# Designing a minibinder for an Hpt domain, one mutant at a time

A histidine on a helix is the landmark of this site. The target is an Hpt domain-containing protein from Marivita sp., and domains of this family pass phosphoryl groups along bacterial signalling chains by way of a histidine.

Target: MAVAAPEYIDPSSLAELRAVLDAEVLLGLMSKFIQDTETGLDTVEQGTSSDMEMAEILHKIAGSAAALGVVRFRQELIAAENALRNGQNTQANELIEGLRSTWNETKNRLNAAL

The binder is a 63-residue minibinder whose two helices lie against the target.

Starting binder: MSKKEYYLKQLVKLGILMSKRLRRALEEEGDNLSPEDIYRDISYYRDAMQFMSEVIEELAEKQ

The predicted pose of the binder on its target:
């Protein structure tokens, strides 16, 4: 069974946004997404939030990631969210540890796309 | 056009795009979607729309 390559950004999704939105608005969406993601990851990484609070943070980032065509990071956010909601603490911790690295590359690609 | 009207038109364009994306996702998964999968897809769409609405409102306020 072939597994789709985990691309960082879906270029067709981003192209659809460019075709619909003025550049100023798209820049605003990307800037806010980056800001909210940094804040959310900082909060989750502090380790002071409950599992449900962390899951809600990751869920909201995954929603906005979908809007911007962010694929690989969103898949990892969803996996971490599910592990938190299912009480799979060891798996959740491992998945959360991987989020920052995927995010850093995603952020670089988002910045390069603008 | 007023600044408020301009940003509302941007939000409408974005909402139309996002609705089309949700429809495509649900149609492509067709018979394979569980009720839980449908709820999850709608939840992410709702959060995406809330995110986008908040950004556009913030842009409109900064003028």
């Amino acid at each position: 069974m072939a597994v789709a390559a985990p691309e960082y950004i879906d270029p067709s999704s981003l192209a659809e946004l460019r075709a619909v939105l003025d550049a100023e608005v798209l820049l605003g969406l990307m800037s806010k997404f980056i800001q909210d993601t940094e804040t959310g990851l900082d909060t989750v990484e502090q380790g002071t939030s409950s599992d449900m609070e962390m899951a809600e943070i990751l869920h909201k980032i995954a929603g906005s990631a979908a809007a911007l065509g962010v694929v690989r990071f969103r898949q990892e956010l969803i996996a971490a969210e599910n592990a938190l909601r299912n009480g799979q603490n060891t798996q959740a911790n491992e998945l959360i540890e991987g989020l920052r690295s995927t995010w850093n590359e995603t952020k670089n690609r988002l910045n390069a796309a603008l | 056009m007023s600044k408020k009207e301009y940003y509302l038109k941007q939000l409408v364009k974005l909402g139309i795009l996002m609705s089309k994306r949700l429809r495509r996702a649900l149609e492509e998964e067709g018979d394979n979607l569980s009720p839980e999968d449908i709820y999850r897809d709608i939840s992410y769409y709702r959060d995406a729309m809330q995110f986008m609405s908040e950004v556009i409102e913030e842009l409109a306020e900064k003028q």

The histidine is the target's H59. In the starting model, the binder's S43 and D47 both hydrogen-bond to it, and Y44 packs beside it. Nearby are a greasy patch (L29, F33, A67) and a charged rim (E16, D22, E24, K32). Every complex and every verdict on binding below is computed from models, not measured in a laboratory.

Each mutant is built on the current lead, the best design so far. Try to guess each answer before reading on.

## 1. Y to K at position 7, I to R at position 56

In the current lead, Y7 on helix 1 hydrogen-bonds to the target's E24 and packs on V25. I56 on helix 2 also packs on V25. Might the mutant carrying both changes be expected to bind more poorly?

Yes, far poorer binding is predicted, and the lead stays as it was. The model no longer settles on a trustworthy placement, so there are no new contacts to read. A likely reason is that two charged side chains replace two that rested on greasy V25, though the pair can't be separated.

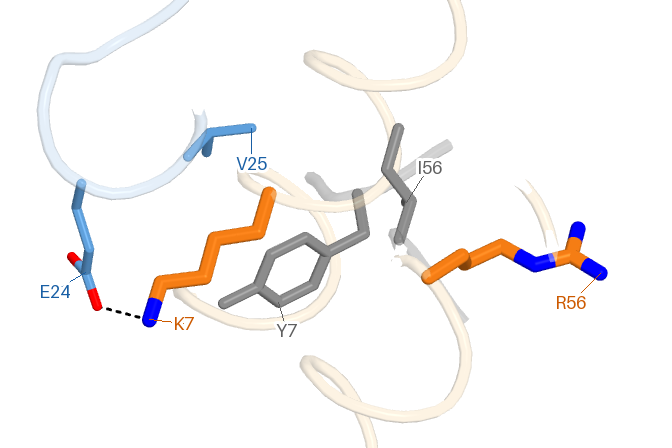
Y to K at position 7 and I to R at position 56, near the target's E24 and V25, with old side chains in gray, new ones in orange and target residues in blue. Only one of the repeated predictions is pictured each time, with dashes for its possible hydrogen bonds; the text goes by what most predictions agree on, which may be fewer bonds.

## 2. Y to F at position 6, L to F at position 22

Y6 hydrogen-bonds to the target's D22 and packs on it, while L22 has no lasting contact with the target. How does this mutant fare against the current lead?

It fares better, by prediction, and both changes are carried forward. F6 still packs on D22 without the hydrogen bond, and F22 touches nothing steadily. R24 loses a salt bridge with E16, and D47 its hydrogen bond to H59. The contacts don't explain the gain, and either change could be behind it.

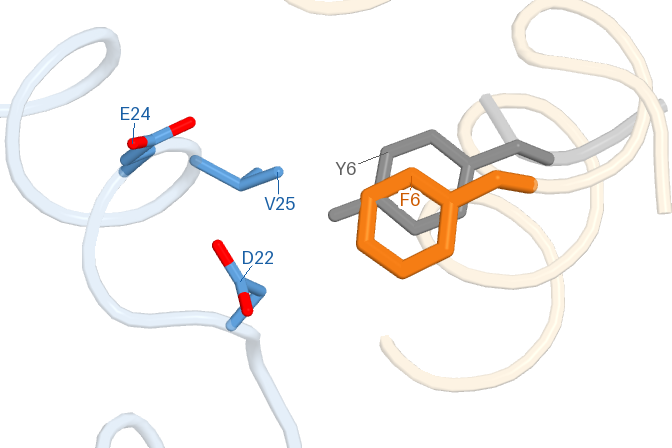
Y to F at position 6, near the target's D22, E24 and V25.

## 3. L to F at position 17, D to L at position 47

L17 packs on the target's E16 and on its L17, a leucine that happens to share the number. D47 now only grazes H59 and K60. Is predicted binding increased, decreased or unchanged by the two changes?

Decreased, so the lead stands. F17 keeps both of its neighbors, L47 packs on H59, Y44 gains a hydrogen bond to H59, and F51 reaches A67. But R21 loses its packing on S13 and its hydrogen bond to that residue's backbone. Perhaps the bulkier ring at 17 disturbs R21, though L47 may share the blame.

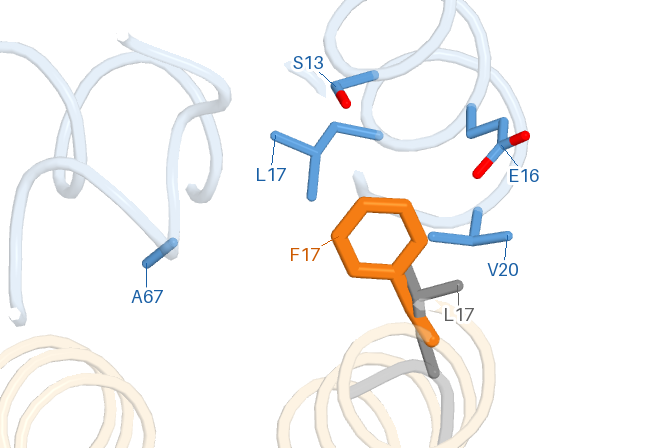
L to F at position 17, near the target's S13, E16, L17, V20 and A67.

## 4. F to L at position 51, V to M at position 55

F51 packs on the target's L29, K32, F33 and S64, and V55 on G28, L29 and K32. What is the effect of changing both on predicted binding?

Negative, and the lead is kept. L51 holds on to S64 alone. M55 gives up G28 and picks up F33. F6 gains V25, R24 regains its salt bridge with E16 and D47 its hydrogen bond to H59, while Y44 loses A62 and G63, and I56 loses V25. The smaller, non-aromatic leucine probably covers less of the greasy patch, but M55 came along with it.

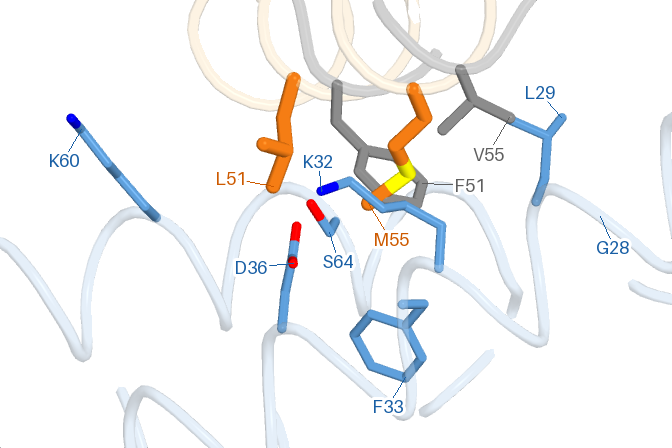
F to L at position 51 and V to M at position 55, near the target's G28, L29, K32, F33, D36, K60 and S64.

## 5. S to N at position 43, F to Q at position 51

S43 hydrogen-bonds to the target's H59, and F51 packs as before on L29, K32, F33 and S64. Would you sort this mutant as a stronger binder, a weaker binder or no change?

Weaker binder, the model predicts, so neither change is kept. Q51 hydrogen-bonds to S64 and to the backbone of K60, but all its packing is gone. N43 has only slight contact with H59, although D47 now hydrogen-bonds there, and Y44 loses G63. A polar side chain seems a poor trade beside L29 and F33, though N43 may also contribute.

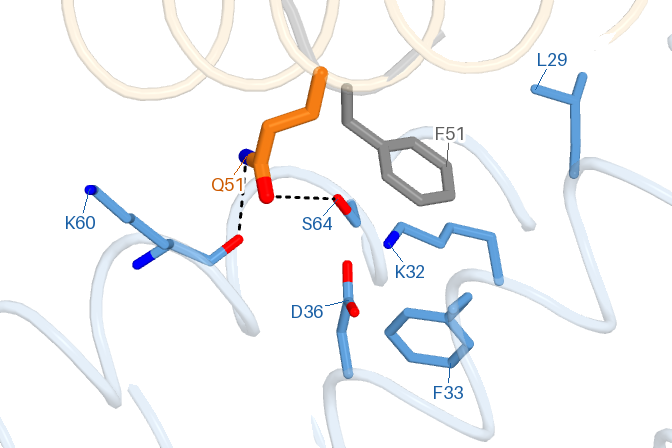
F to Q at position 51, near the target's L29, K32, F33, D36, K60 and S64.

## 6. K to R at position 3, A to I at position 60

Neither K3, near the start of helix 1, nor A60, near the end of helix 2, has a steady contact with the target. Might this mutant be expected to bind more poorly?

No; it is predicted to bind better, and both changes join the lead. R3 forms a salt bridge with the target's E24, while I60 still touches nothing steadily. Y7 now packs on E24, L14 on L29 and E54 on K32, though M52 lets go of A67. The attraction between R3 and E24 is a plausible source of the gain, but I60 can't be ruled out.

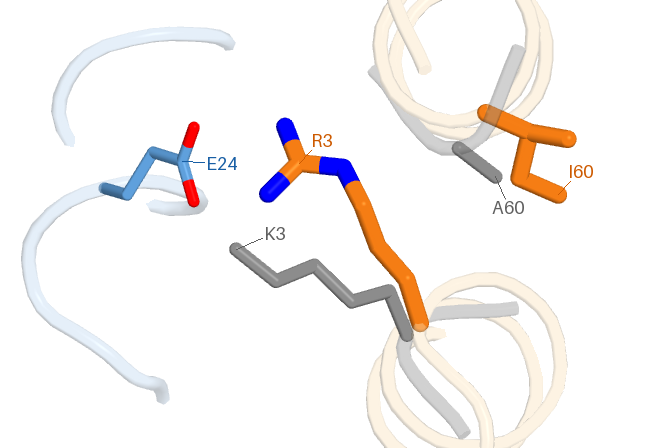
K to R at position 3 and A to I at position 60, near the target's E24.

## 7. R to E at position 40, E to D at position 58

On helix 2, R40 hydrogen-bonds to the target's N82, and E58 makes a salt bridge with K32. How does the mutant with both changes compare with the current lead?

It fares about equally in the predictions, so the lead is unchanged. E40 has little contact with N82, and the shorter D58 has little with K32. Two polar contacts fade at no clear cost, which suggests that neither matters much here, unless one change offsets the other.

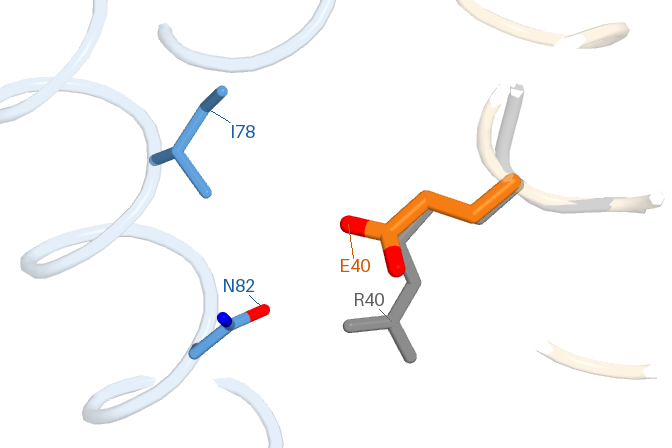
R to E at position 40, near the target's I78 and N82.

## 8. F to N at position 6, R to I at position 40, Y to R at position 44

F6 packs on the target's D22, and R40 hydrogen-bonds to N82. Y44 packs on H59, A62, G63 and I78 and hydrogen-bonds to E81. Is predicted binding increased, decreased or unchanged?

Decreased, and the lead stays. N6 hydrogen-bonds to D22, and I40 touches nothing steadily. R44 gains a salt bridge with E81 but packs only on I78 and lies close to R74, another positive charge. Q10 now hydrogen-bonds to D22 and M52 packs on A67, while Y7, Q10 and L14 lose packing on E24, V25 and L29. The lost aromatic packing at 44 may well matter, but three changes are tangled together.

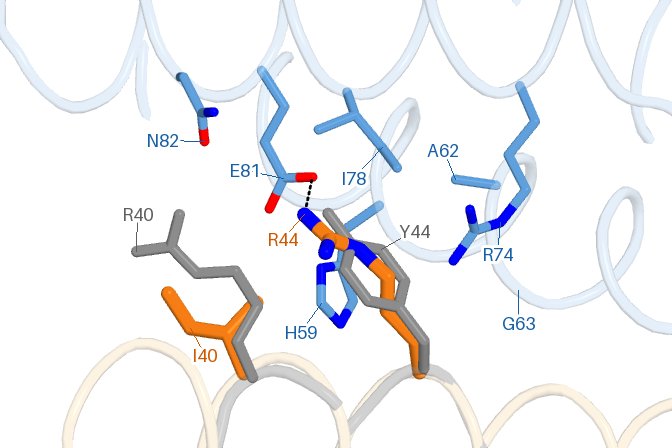
Y to R at position 44 and R to I at position 40, near the target's H59, A62, G63, R74, I78, E81 and N82.

## 9. K to P at position 13, S to H at position 43

K13, in the middle of helix 1, packs on the target's V20, and S43 hydrogen-bonds to H59. What is the effect of the two changes on predicted binding?

Negative, and strongly so; the lead is kept. P13 has little hold on V20, and H43 little on H59. F6 loses D22, and Y7 loses both its packing on E24 and its hydrogen bond to it. New contacts (Q10 to D22, R24 to E16, Y44 to R74) don't make up for that. Proline disrupts helices, which could explain losses further along helix 1, though H43 is not cleared.

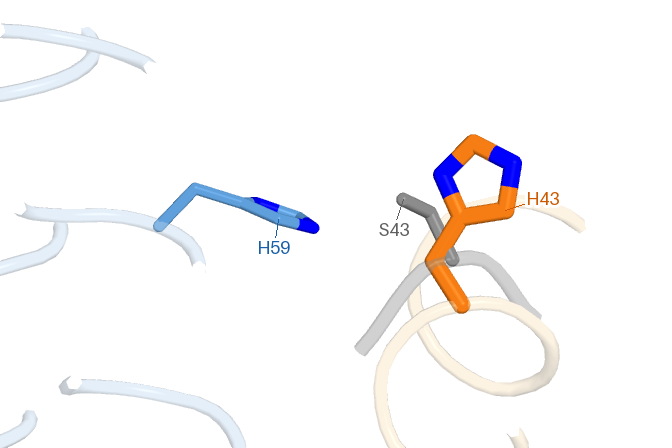
S to H at position 43, near the target's H59.

## 10. F to A at position 6, K to N at position 13

F6 packs on the target's D22, and K13 on V20. Does this mutant belong with the stronger binders, the weaker binders or no change?

No change is predicted, and the lead stays as it was. A6 has no steady contact, while N13 still packs on V20. Q10 trades its packing on D22 and V25 for a hydrogen bond to D22's side chain, M52 packs on A67, and Y7 loses its packing on E24. Perhaps the ring at 6 adds little, with Q10 making up for its absence.

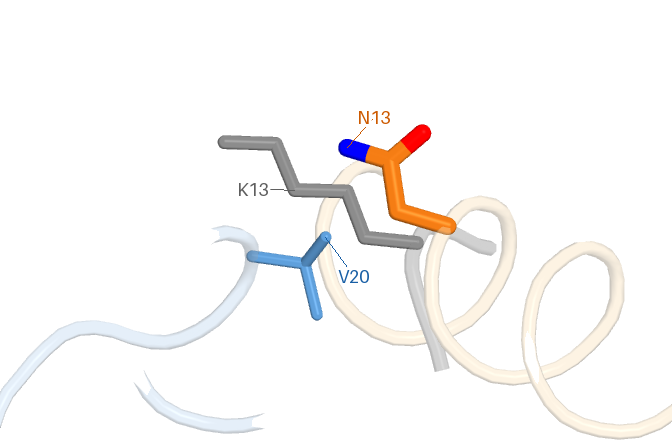
K to N at position 13, near the target's V20.

## 11. Q to D at position 10, Y to R at position 44

Q10 packs on the target's L21, D22 and V25 and hydrogen-bonds to the backbone of D22. Y44 packs on H59, A62, G63 and I78 and hydrogen-bonds to E81. Might this mutant be expected to bind more poorly?

Yes, poorer binding is predicted, and the lead holds. D10 keeps the backbone hydrogen bond but sits close to D22, a like charge. R44 makes a salt bridge with E81, yet it lies near R74 and loses A62 and G63. M52 gains A67, while E54 leaves K32 and also escapes the like charge of D36. Repulsion at both changed positions is a fair guess at the cause.

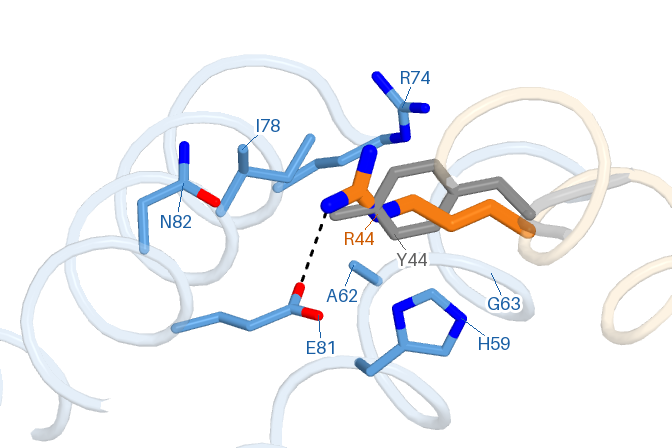
Y to R at position 44, near the target's H59, A62, G63, R74, I78, E81 and N82.

## 12. M to E at position 18, L to K at position 59

M18 packs on the target's A67, and L59 on E24 and V25. How does the mutant fare beside the current lead?

It fares worse, according to the model, so neither change is adopted. E18 has only a faint contact with A67. K59 forms a salt bridge with E24 but no longer packs on V25. M52 picks up A67, and Y7 loses its packing on E24. Swapping greasy side chains for charged ones probably costs more than the new salt bridge returns.

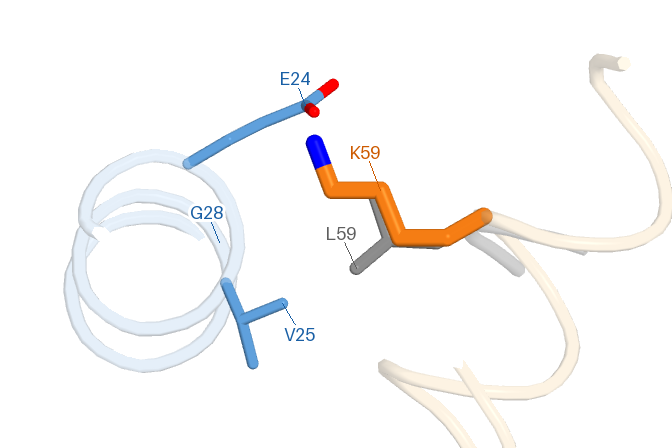
L to K at position 59, near the target's E24, V25 and G28.

## 13. R to Q at position 24, F to M at position 51, L to F at position 59

R24 has no steady contact in the current lead. F51 packs on the target's L29, K32, F33 and S64, and L59 on E24 and V25. Is predicted binding increased, decreased or unchanged?

Decreased, and the lead remains. M51 loses only L29, F59 adds G28, and Q24 touches nothing steadily. M52 gains A67. Elsewhere, Y7 loses its packing on E24 and its hydrogen bond to it, and E58 its salt bridge with K32. Losing the aromatic ring at 51 may contribute, but the contacts don't single out one change.

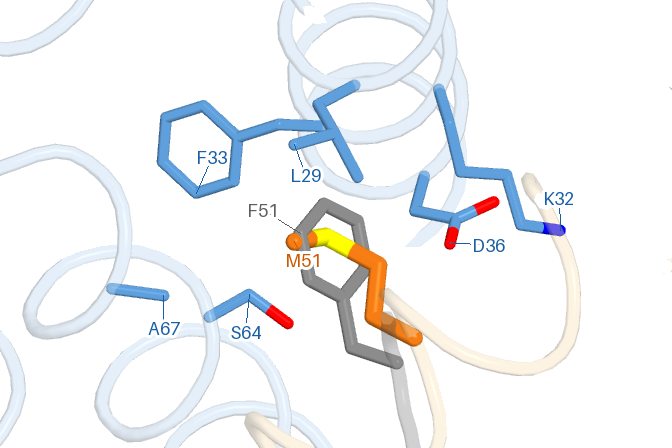
F to M at position 51, near the target's L29, K32, F33, D36, S64 and A67.

## 14. E to A at position 28, S to T at position 34, M to Y at position 52

E28, late in helix 1, and S34, in the loop, have no steady contact with the target. M52 on helix 2 packs on L29. What is the effect on predicted binding?

Positive, and all three changes are carried forward. Y52 packs on the target's L17, L29 and A67 and hydrogen-bonds to the backbone of A67, while A28 and T34 still touch nothing steadily. Y44 now packs on A66, A48 on A67 and F51 on L68. In exchange, L14 loses L29, M18 loses A67, and R21 loses its hydrogen bond to A67's backbone. A large aromatic side chain that can also hydrogen-bond is the likeliest source of the gain, though the other two were not tested apart.

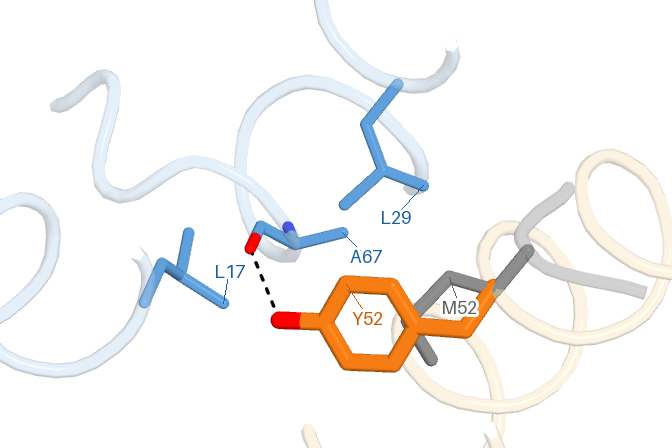
M to Y at position 52, near the target's L17, L29 and A67.

## 15. F to T at position 6, Y to H at position 52

F6 packs on the target's D22. Y52 packs on L17, L29 and A67 and hydrogen-bonds to the backbone of A67. Stronger binder, weaker binder or no change?

Weaker binder, by a large predicted margin, so the lead stays. H52 keeps L29 and A67 but loses L17 and the backbone hydrogen bond. T6 has only slight contact with D22. The binder's L17 loses the target's L17, and Y44 exchanges A66 for H59, while Q10 and S43 gain hydrogen bonds to D22 and H59. The smaller, more polar ring at 52 is a reasonable suspect, since alanine at 6 came at no clear cost earlier, albeit in a different lead.

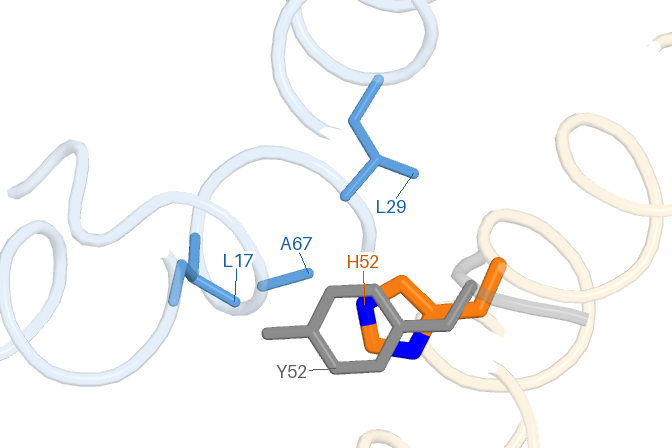
Y to H at position 52, near the target's L17, L29 and A67.

## 16. Q to M at position 10, K to E at position 13, L to Y at position 17

Q10 packs on the target's L21, D22 and V25 and hydrogen-bonds to D22's backbone. K13 now only skims V20, and L17 packs on E16 and L17. Might this mutant be expected to bind more poorly?

Yes, much poorer binding is predicted, and nothing is carried forward. M10 keeps L21 and V25 but loses D22, hydrogen bond included. E13 packs on V20, and Y17 adds packing and a hydrogen bond to S13. Meanwhile R21 loses its hydrogen bond to S13's backbone, Y52 loses L17, and Y44 swaps A66 for I78. Methionine can't replace glutamine's hydrogen bond, which may be part of the cost.

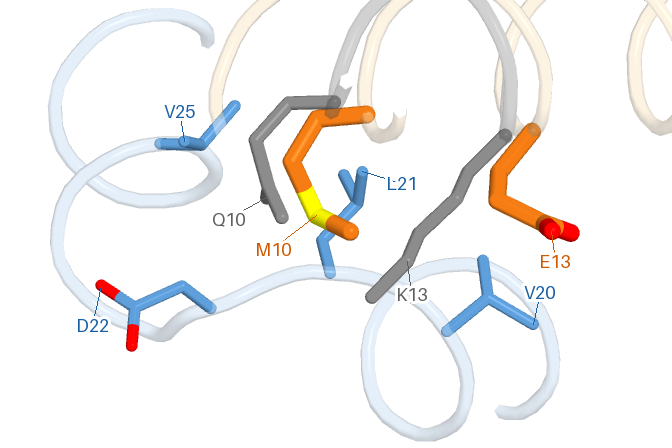
Q to M at position 10 and K to E at position 13, near the target's V20, L21, D22 and V25.

## 17. D to G at position 47, A to L at position 48

D47 packs on the target's G63, and A48 on A67. How does the mutant fare against the current lead?

It fares far worse in the predictions, and the lead is kept. G47 touches nothing steadily, while L48 packs on both A66 and A67. Yet Y52 loses L17 and its hydrogen bond to A67's backbone, F51 loses L68, and E54 comes close to the like-charged D36. The larger leucine may push Y52 out of place, though glycine, which loosens helices, could equally be at fault.

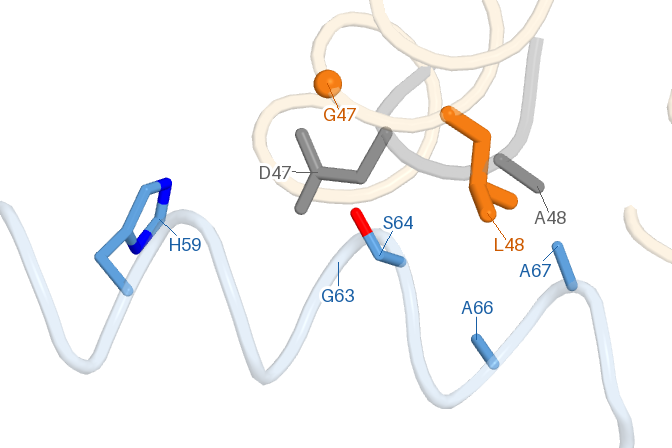
A to L at position 48 and D to G at position 47, near the target's H59, G63, S64, A66 and A67.

## 18. R to E at position 3, Q to I at position 10

R3 now only brushes the target's E24. Q10 packs on L21, D22 and V25 and hydrogen-bonds to the backbone of D22. Is predicted binding increased, decreased or unchanged?

Decreased, and by a lot, so the lead stands. I10 packs on V25 alone, and E3 has no steady contact. F6 loses D22, Y7 its packing on E24, and Y44 loses A66. Isoleucine can't make glutamine's hydrogen bond, and E3 brings a negative charge toward a negative rim; either could be responsible.

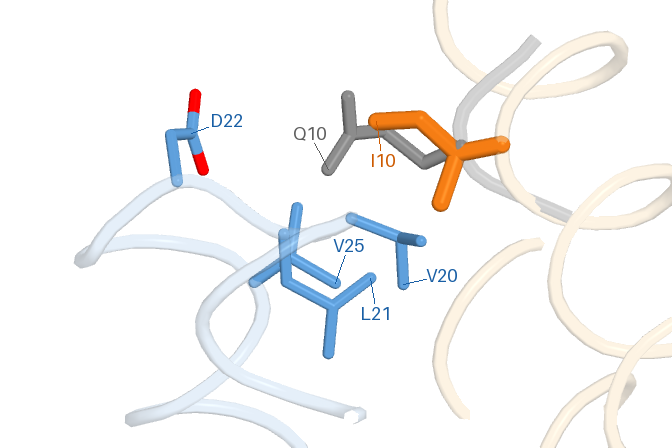
Q to I at position 10, near the target's V20, L21, D22 and V25.

## What this target wants from a binder

The best design overall is the mutant from the fourteenth round, which carries F6, F22, R3, I60, A28, T34 and Y52. It is predicted to bind far better than the starting binder.

Final binder: MSRKEFYLKQLVKLGILMSKRFRRALEAEGDNLTPEDIYRDISYYRDAMQFYSEVIEELIEKQ

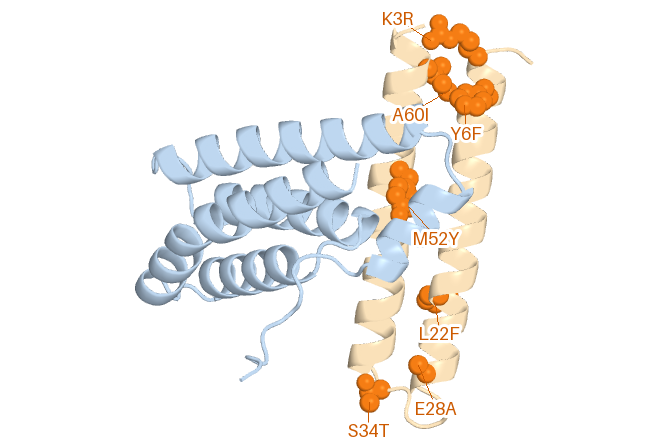
The whole final complex, with the target in pale blue, the binder in pale orange and the side chains that differ from the start as orange spheres.

On helix 2, the predictions favor large aromatic side chains against the greasy patch. F51 spans L29, K32, F33, S64, A67 and L68, and leucine, glutamine and methionine there all came in weaker mutants. Y52 covers L17, L29 and A67, and histidine did not hold the same contacts. At 44, tyrosine looks safer than arginine, which twice appeared in weaker mutants despite its salt bridge with E81. Small A48 seems to suit its place beside A67.

On helix 1, Q10 combines packing with a hydrogen bond to D22's backbone, and aspartate, methionine and isoleucine all came in weaker mutants. L17 looks better left as leucine than enlarged to an aromatic. R21 and R24 face the acidic E16, a sensible match of charge, though R21 was never changed. Position 6 is more forgiving: phenylalanine serves, and alanine cost nothing clear.

What to avoid, then, is charge against V25 or A67, negative charge near D22 and E24, and proline within helix 1. Most of these changes were made in company, so each lesson is a lead to test singly, and whether any of these designs truly binds remains unknown.